The target is a DUF928 domain-containing protein from Calotrichaceae.

Target sequence: MLNKKYLRFMLILLFATSFVTTDSFSNLTSTQTFAQVRVADFFGLWRRKDERKVSRTSRSGGVCPITPGIFETYLLWHERPLFVWKSSGNQDANLVVREYDSQTEVWRQPVNTSAQKFVYGAEKALEPGKLYQWQLVNKSRGLNESVTFQIMSETERAKIQSGLQALEQNSKLAKLSPEDIALKKAHYFLDYQIKHQNSDRTYLPWSDALQSLYEVDKPSASFVEQRDKFIVSLCSSNSTASK

Starting minibinder: QSWQELRVEIFVLREEIRREGDRELEQEIEEFRQEFQQQYQETGGTDQQVLRRLERQFQRILRRLRRVRRRRAQQ

Every structure and every change in binding described here is a computational prediction, unconfirmed by measurement.

## Variant 1: Q37F

Q37F is predicted to reduce target engagement relative to the starting design. The binder's Gln37, on helix 2, rests against the target's Asp101. With phenylalanine there, the model finds no reliable binding pose, so the contacts cannot show what goes wrong.

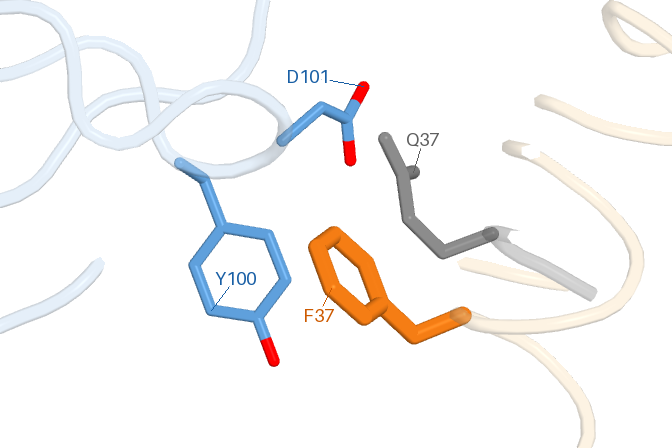
Q37F near target Tyr100 and Asp101, with the old side chain in gray, the new one in orange and target residues in blue. These views use one predicted model apiece and draw its polar contacts as dashes; the text goes by what most predictions agree on, which may be fewer bonds.

## Variant 2: E16Y

E16Y is expected to weaken the complex. Glu16, on the binder's helix 1, hydrogen-bonds to the target's Ser199 and Tyr203, whereas the tyrosine variant cannot be placed with confidence. A carboxylate probably suits these hydroxyl-bearing partners better than a bulky ring does.

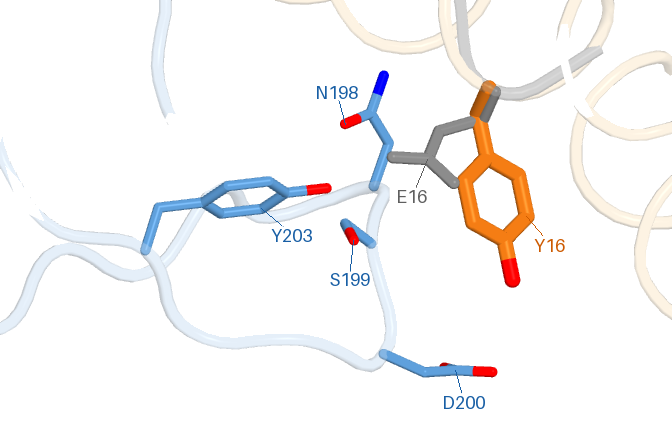
E16Y laid onto the earlier design's pose, with target Asn198, Ser199, Asp200 and Tyr203.

## Variant 3: R7I

Against the starting design, R7I is predicted to give a poorer binder. Arg7, on binder helix 1, lies against the target's Asp101 and forms a salt bridge with it. Isoleucine offers that carboxylate neither a charge nor a hydrogen bond, which may be why no clear pose emerges.

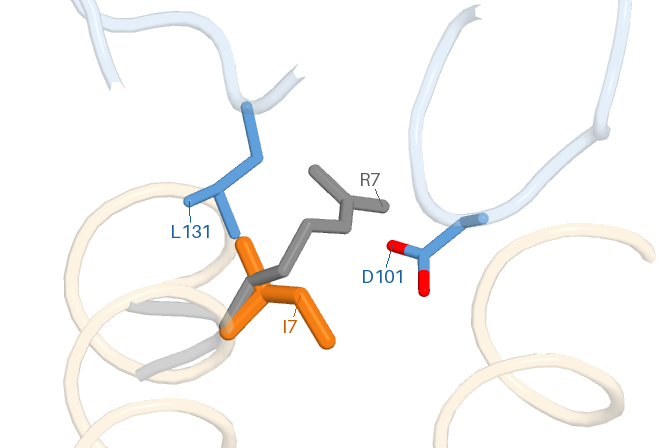
R7I laid onto the earlier design's pose, with target Asp101 and Leu131.

## Variant 4: R7Y

The computed effect of R7Y is reduced engagement. The salt bridge to target Asp101 is again removed, and the binder's placement is uncertain. Tyrosine can donate a hydrogen bond, but its rigid ring may be unable to put the hydroxyl where it is needed.

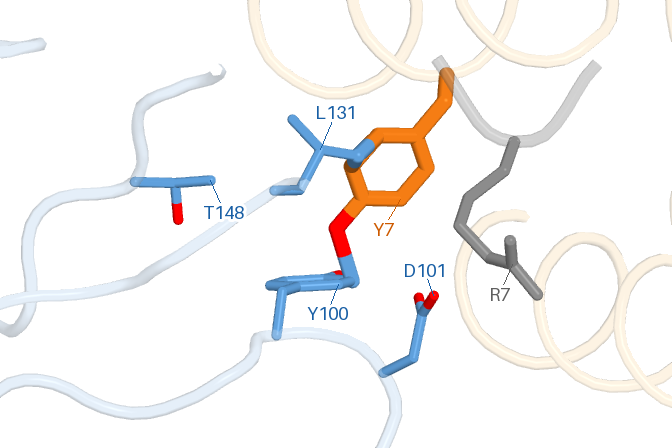
R7Y with target Tyr100, Asp101, Leu131 and Thr148.

## Variant 5: R66Y

R66Y is expected to loosen the complex. Arg66, on binder helix 3, only grazes the target's Gln197, yet the variant has no dependable pose. So slight a contact does not explain the result.

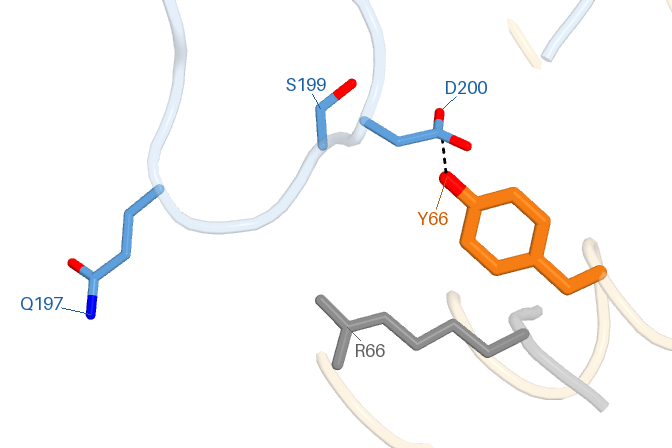
R66Y with target Gln197, Ser199 and Asp200.

## Variant 6: R18L, R33W and Q37R

Together, R18L, R33W and Q37R are predicted to make a poorer binder. In the starting binder, Arg18 on helix 1 has no lasting contact with the target, while Arg33 on helix 2 forms a salt bridge with target Asp101, which binder Gln37 also touches. The variant does not dock convincingly. Losing the salt bridge is a plausible cause, but the three mutations cannot be separated.

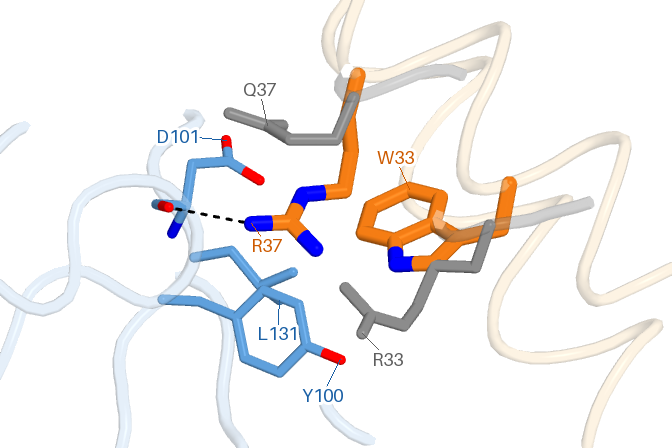
R33W and Q37R with target Tyr100, Asp101 and Leu131.

## Variant 7: E15K, Q37D and R66M

Modelled engagement falls with E15K, Q37D and R66M, and the pose is unresolved. The binder's Glu15, on helix 1, has no stable target partner, and its Arg66 only brushes target Gln197. Q37D puts a negative charge at a position facing target Asp101, so repulsion is possible, though it is not tested alone.

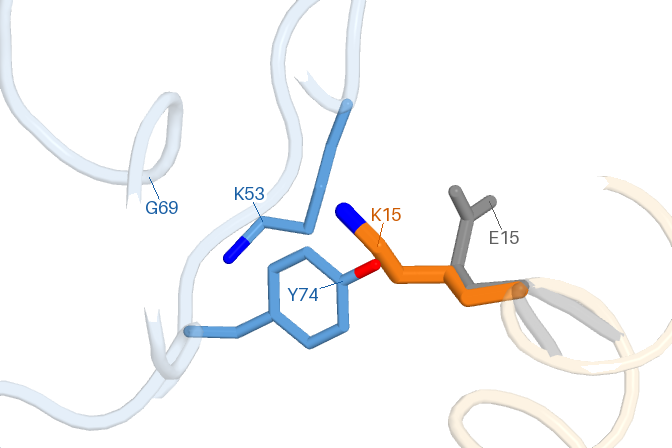
E15K laid onto the earlier design's pose, with target Lys53, Gly69 and Tyr74.

## Variant 8: L13Q

L13Q is expected to leave the complex about as strong as before. Leu13, on binder helix 1, makes no consistent target contact, while glutamine hydrogen-bonds to the backbone of target Asn198. Binder Arg66 also gains a hydrogen bond to that residue. However, binder Phe58 stops packing against it, and binder Arg14 loses its hydrogen bond to target Tyr100. Gains and losses appear to cancel, and the starting sequence remains the best design so far.

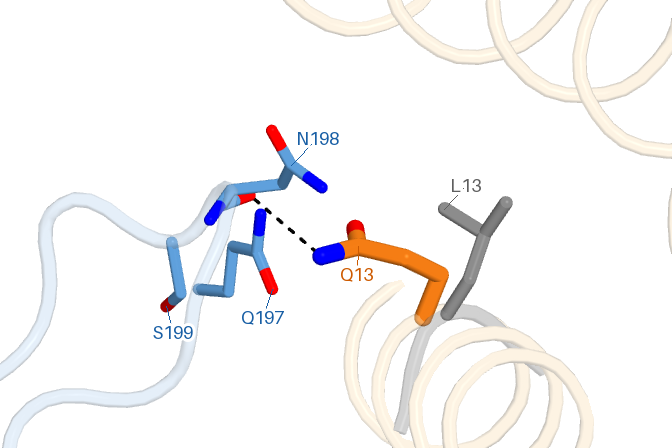
L13Q with target Gln197, Asn198 and Ser199.

## Variant 9: R7Q

Against the best design so far, R7Q is predicted to give a better binder. The salt bridge to target Asp101 gives way to a hydrogen bond, and the binder's new Gln7 also packs against target Leu131. Read alongside R7I and R7Y, this suggests that the position needs a well-placed hydrogen-bond donor more than a positive charge. R7Q is carried forward.

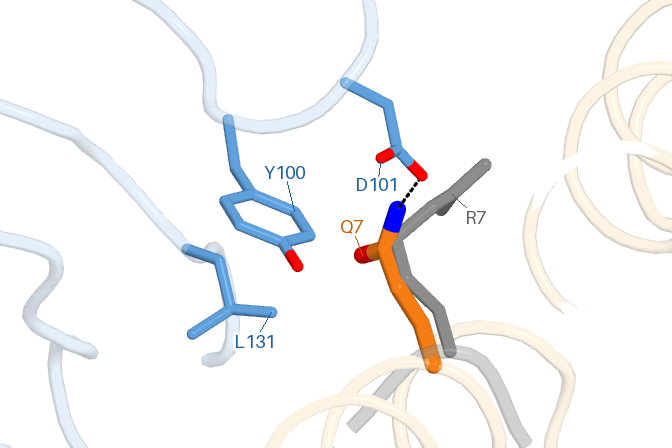
R7Q with target Tyr100, Asp101 and Leu131.

## Variant 10: Q7A

Q7A lowers predicted engagement relative to the R7Q design. Alanine's methyl group cannot hydrogen-bond to target Asp101 and scarcely reaches target Leu131. The pose shifts: the binder's Arg33 and Gln37 lose their contacts with Asp101, its Tyr40 packs there instead, and its Phe11 leaves target Tyr100. Glutamine seems to help hold the surrounding interface in place, and it stays.

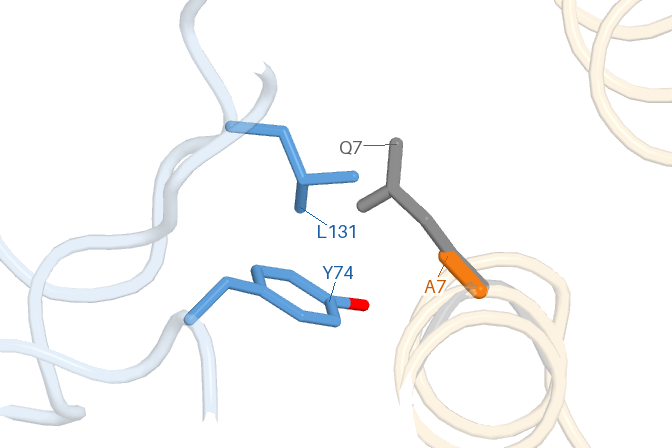
Q7A with target Tyr74 and Leu131, the old binder laid onto the new pose.

## Variant 11: R19G

R19G is expected to weaken the complex. In the best design so far, Arg19 on binder helix 1 packs against target Glu72 and forms a salt bridge with it, although it also lies near the like-charged target Arg201. Glycine keeps no steady contact, the binder moves, and its Gln37 stops packing on target Asp101. The lost contacts, perhaps with glycine's tendency to destabilize helices, probably outweigh any relief from repulsion.

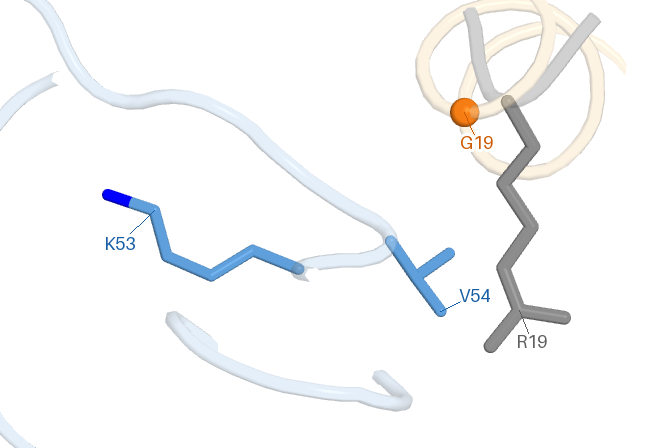
R19G with target Lys53 and Val54, the old binder laid onto the new pose.

## Variant 12: R33M

R33M is predicted to leave a poorer binder than the R7Q design. The salt bridge to target Asp101 disappears, and methionine only skims target Tyr100. Binder Gln7 also loses its hydrogen bond to Asp101, and binder Phe11 its packing on Tyr100. The charge pair therefore appears to support its neighbours, and arginine is retained.

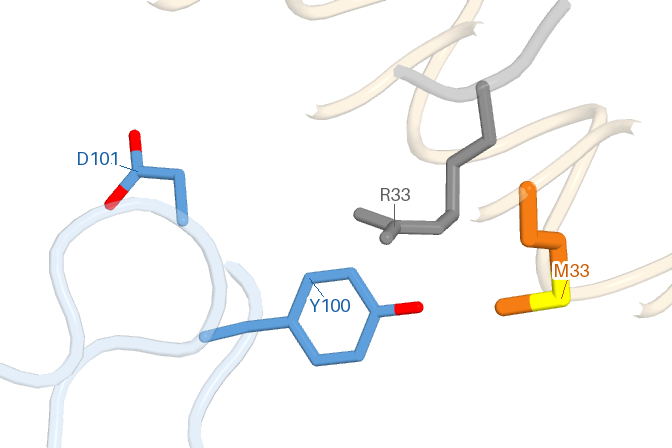
R33M with target Tyr100 and Asp101.

## Variant 13: Q37F

Q37F, now made in the R7Q design, improves predicted engagement. Here the binder's Gln37 touches target Asp101 and hydrogen-bonds to its backbone. Phenylalanine gives up that bond but lays its broad ring across target Asp101 and Ser102. Elsewhere, binder Gln4 gains packing on target Gly129, and binder Arg69 forms a salt bridge with target Asp200.

The same mutation fares worse in variant 1, and the two variants differ only at binder position 7. Perhaps the shorter glutamine leaves the ring room that arginine does not. A rejected mutation can thus deserve another test once a neighbour changes. Q37F joins R7Q.

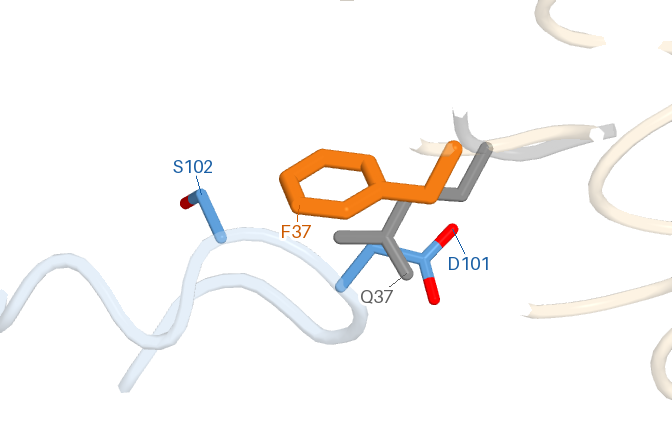
Q37F with target Asp101 and Ser102.

## Variant 14: L65F

L65F is expected to strengthen the complex. Neither leucine nor phenylalanine at this site on binder helix 3 makes a persistent target contact, so the contacts do not explain the gain. An effect on the binder's own packing is possible but speculative. L65F is kept.

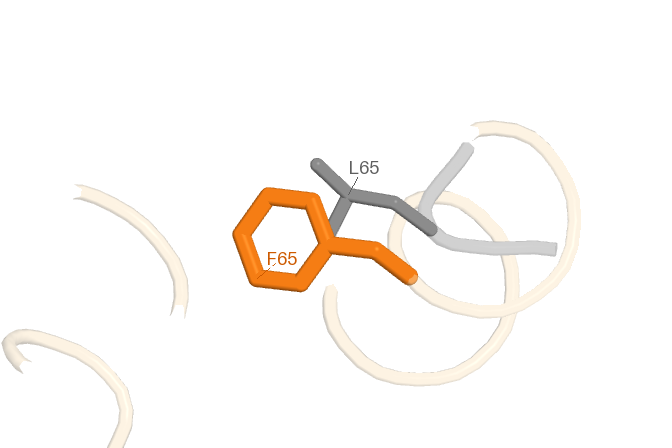
L65F, with no target residue close enough to be drawn.

## Variant 15: E9D, R14K and E16D

Against the best design so far, E9D, R14K and E16D together are predicted to give a better binder. Each shortens a side chain on binder helix 1 while preserving its charge. The binder's Glu9 hydrogen-bonds to target His196; Asp9 keeps that bond, packs against the histidine and adds a hydrogen bond to target Asn198.

The other positions give up contacts. Binder Lys14 hardly reaches target Tyr100, to which the arginine hydrogen-bonds. Binder Asp16 keeps the hydrogen bond to target Ser199 but loses the one to target Tyr203, along with packing on target Phe71 and Ser199. Binder Arg19 also loses its salt bridge to target Glu72. The closer fit at position 9 may outweigh these losses, but no variant isolates it. All three mutations are carried forward.

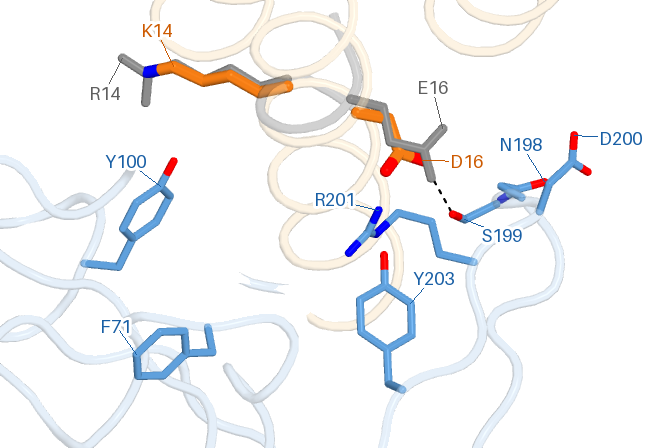
E16D and R14K with target residues including Phe71, Tyr100, Asn198, Ser199 and Tyr203.

## Variant 16: V8Y, K14Y and R19W

Predicted engagement drops sharply with V8Y, K14Y and R19W. Beforehand, binder Val8 nestles against target Leu131 and Gln150, binder Lys14 grazes target Tyr100, and binder Arg19 rests on target Arg201, close to the positive charges of that residue and target Arg56. Afterwards, no credible pose remains. Three large rings on helix 1 may crowd the interface, though none can be blamed individually.

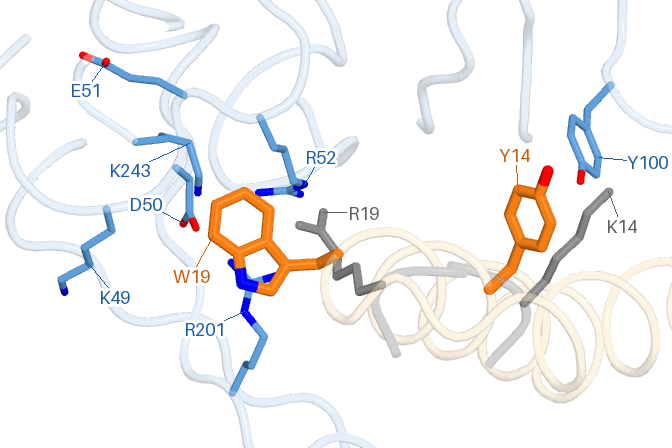
R19W and K14Y with target Lys49, Asp50, Glu51, Arg52, Tyr100, Arg201 and Lys243.

## Variant 17: F37L

F37L is expected to weaken the complex. The binder's Leu37 still packs on target Asp101 but lacks the phenylalanine's contact with target Ser102. Hydrophobicity alone seems insufficient here, and the ring's reach and flat face probably matter. Phenylalanine stays.

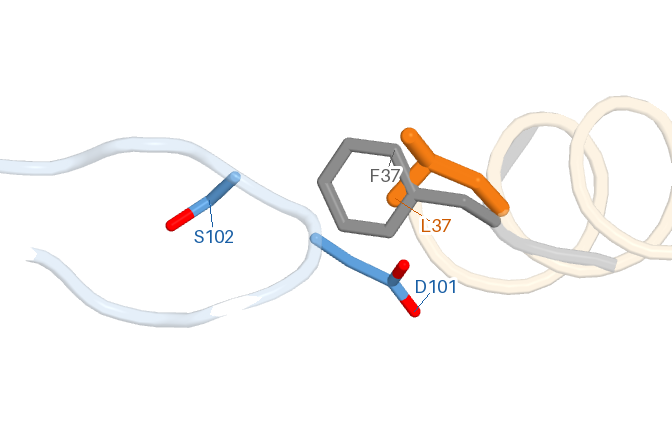
F37L with target Asp101 and Ser102.

## The resulting design

The best design overall is variant 15, which carries R7Q, E9D, R14K, E16D, Q37F and L65F. It is predicted to bind far better than the starting design, and its interface is modelled with confidence.

Final sequence: QSWQELQVDIFVLKEDIRREGDRELEQEIEEFRQEFFQQYQETGGTDQQVLRRLERQFQRILRRFRRVRRRRAQQ

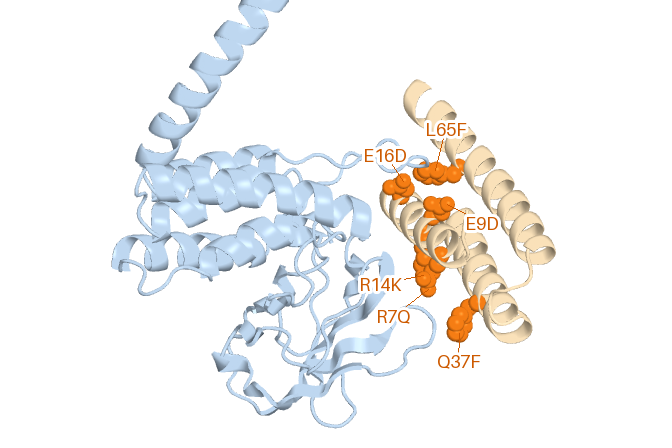
The whole final complex, with the target in pale blue, the binder in pale orange and side chains that differ from the start as orange spheres.

## What this target wants from a binder

The predictions favor a binder that surrounds the target's Asp101 with complementary side chains: a neutral hydrogen-bond donor at position 7 (Gln), a positive charge at 33 (Arg) and an aromatic ring at 37 (Phe). The ring is favored with glutamine at position 7, but not with arginine there.

Helix 1 supplies the main hydrophobic contacts. Binder Phe11 sits against target Tyr74, Tyr100, Leu131 and Thr148, flanked by the binder's compact Val8 and Val12, although none of these three is mutated alone.

Along the target loop from His196 to Tyr203, the favored design uses short acidic side chains at binder positions 9 and 16, tested only together with R14K. From helix 3, binder Phe58 and Leu62 pack on target Asn198, and binder Arg69 pairs with target Asp200. Phenylalanine is also preferred to leucine at binder position 65, for no evident interface reason.

The predictions disfavor isoleucine, tyrosine or alanine at binder position 7, tyrosine at 16 or 66, glycine at 19, loss of the charge at 33, leucine in place of the ring at 37, and large aromatics introduced together at 8, 14 and 19.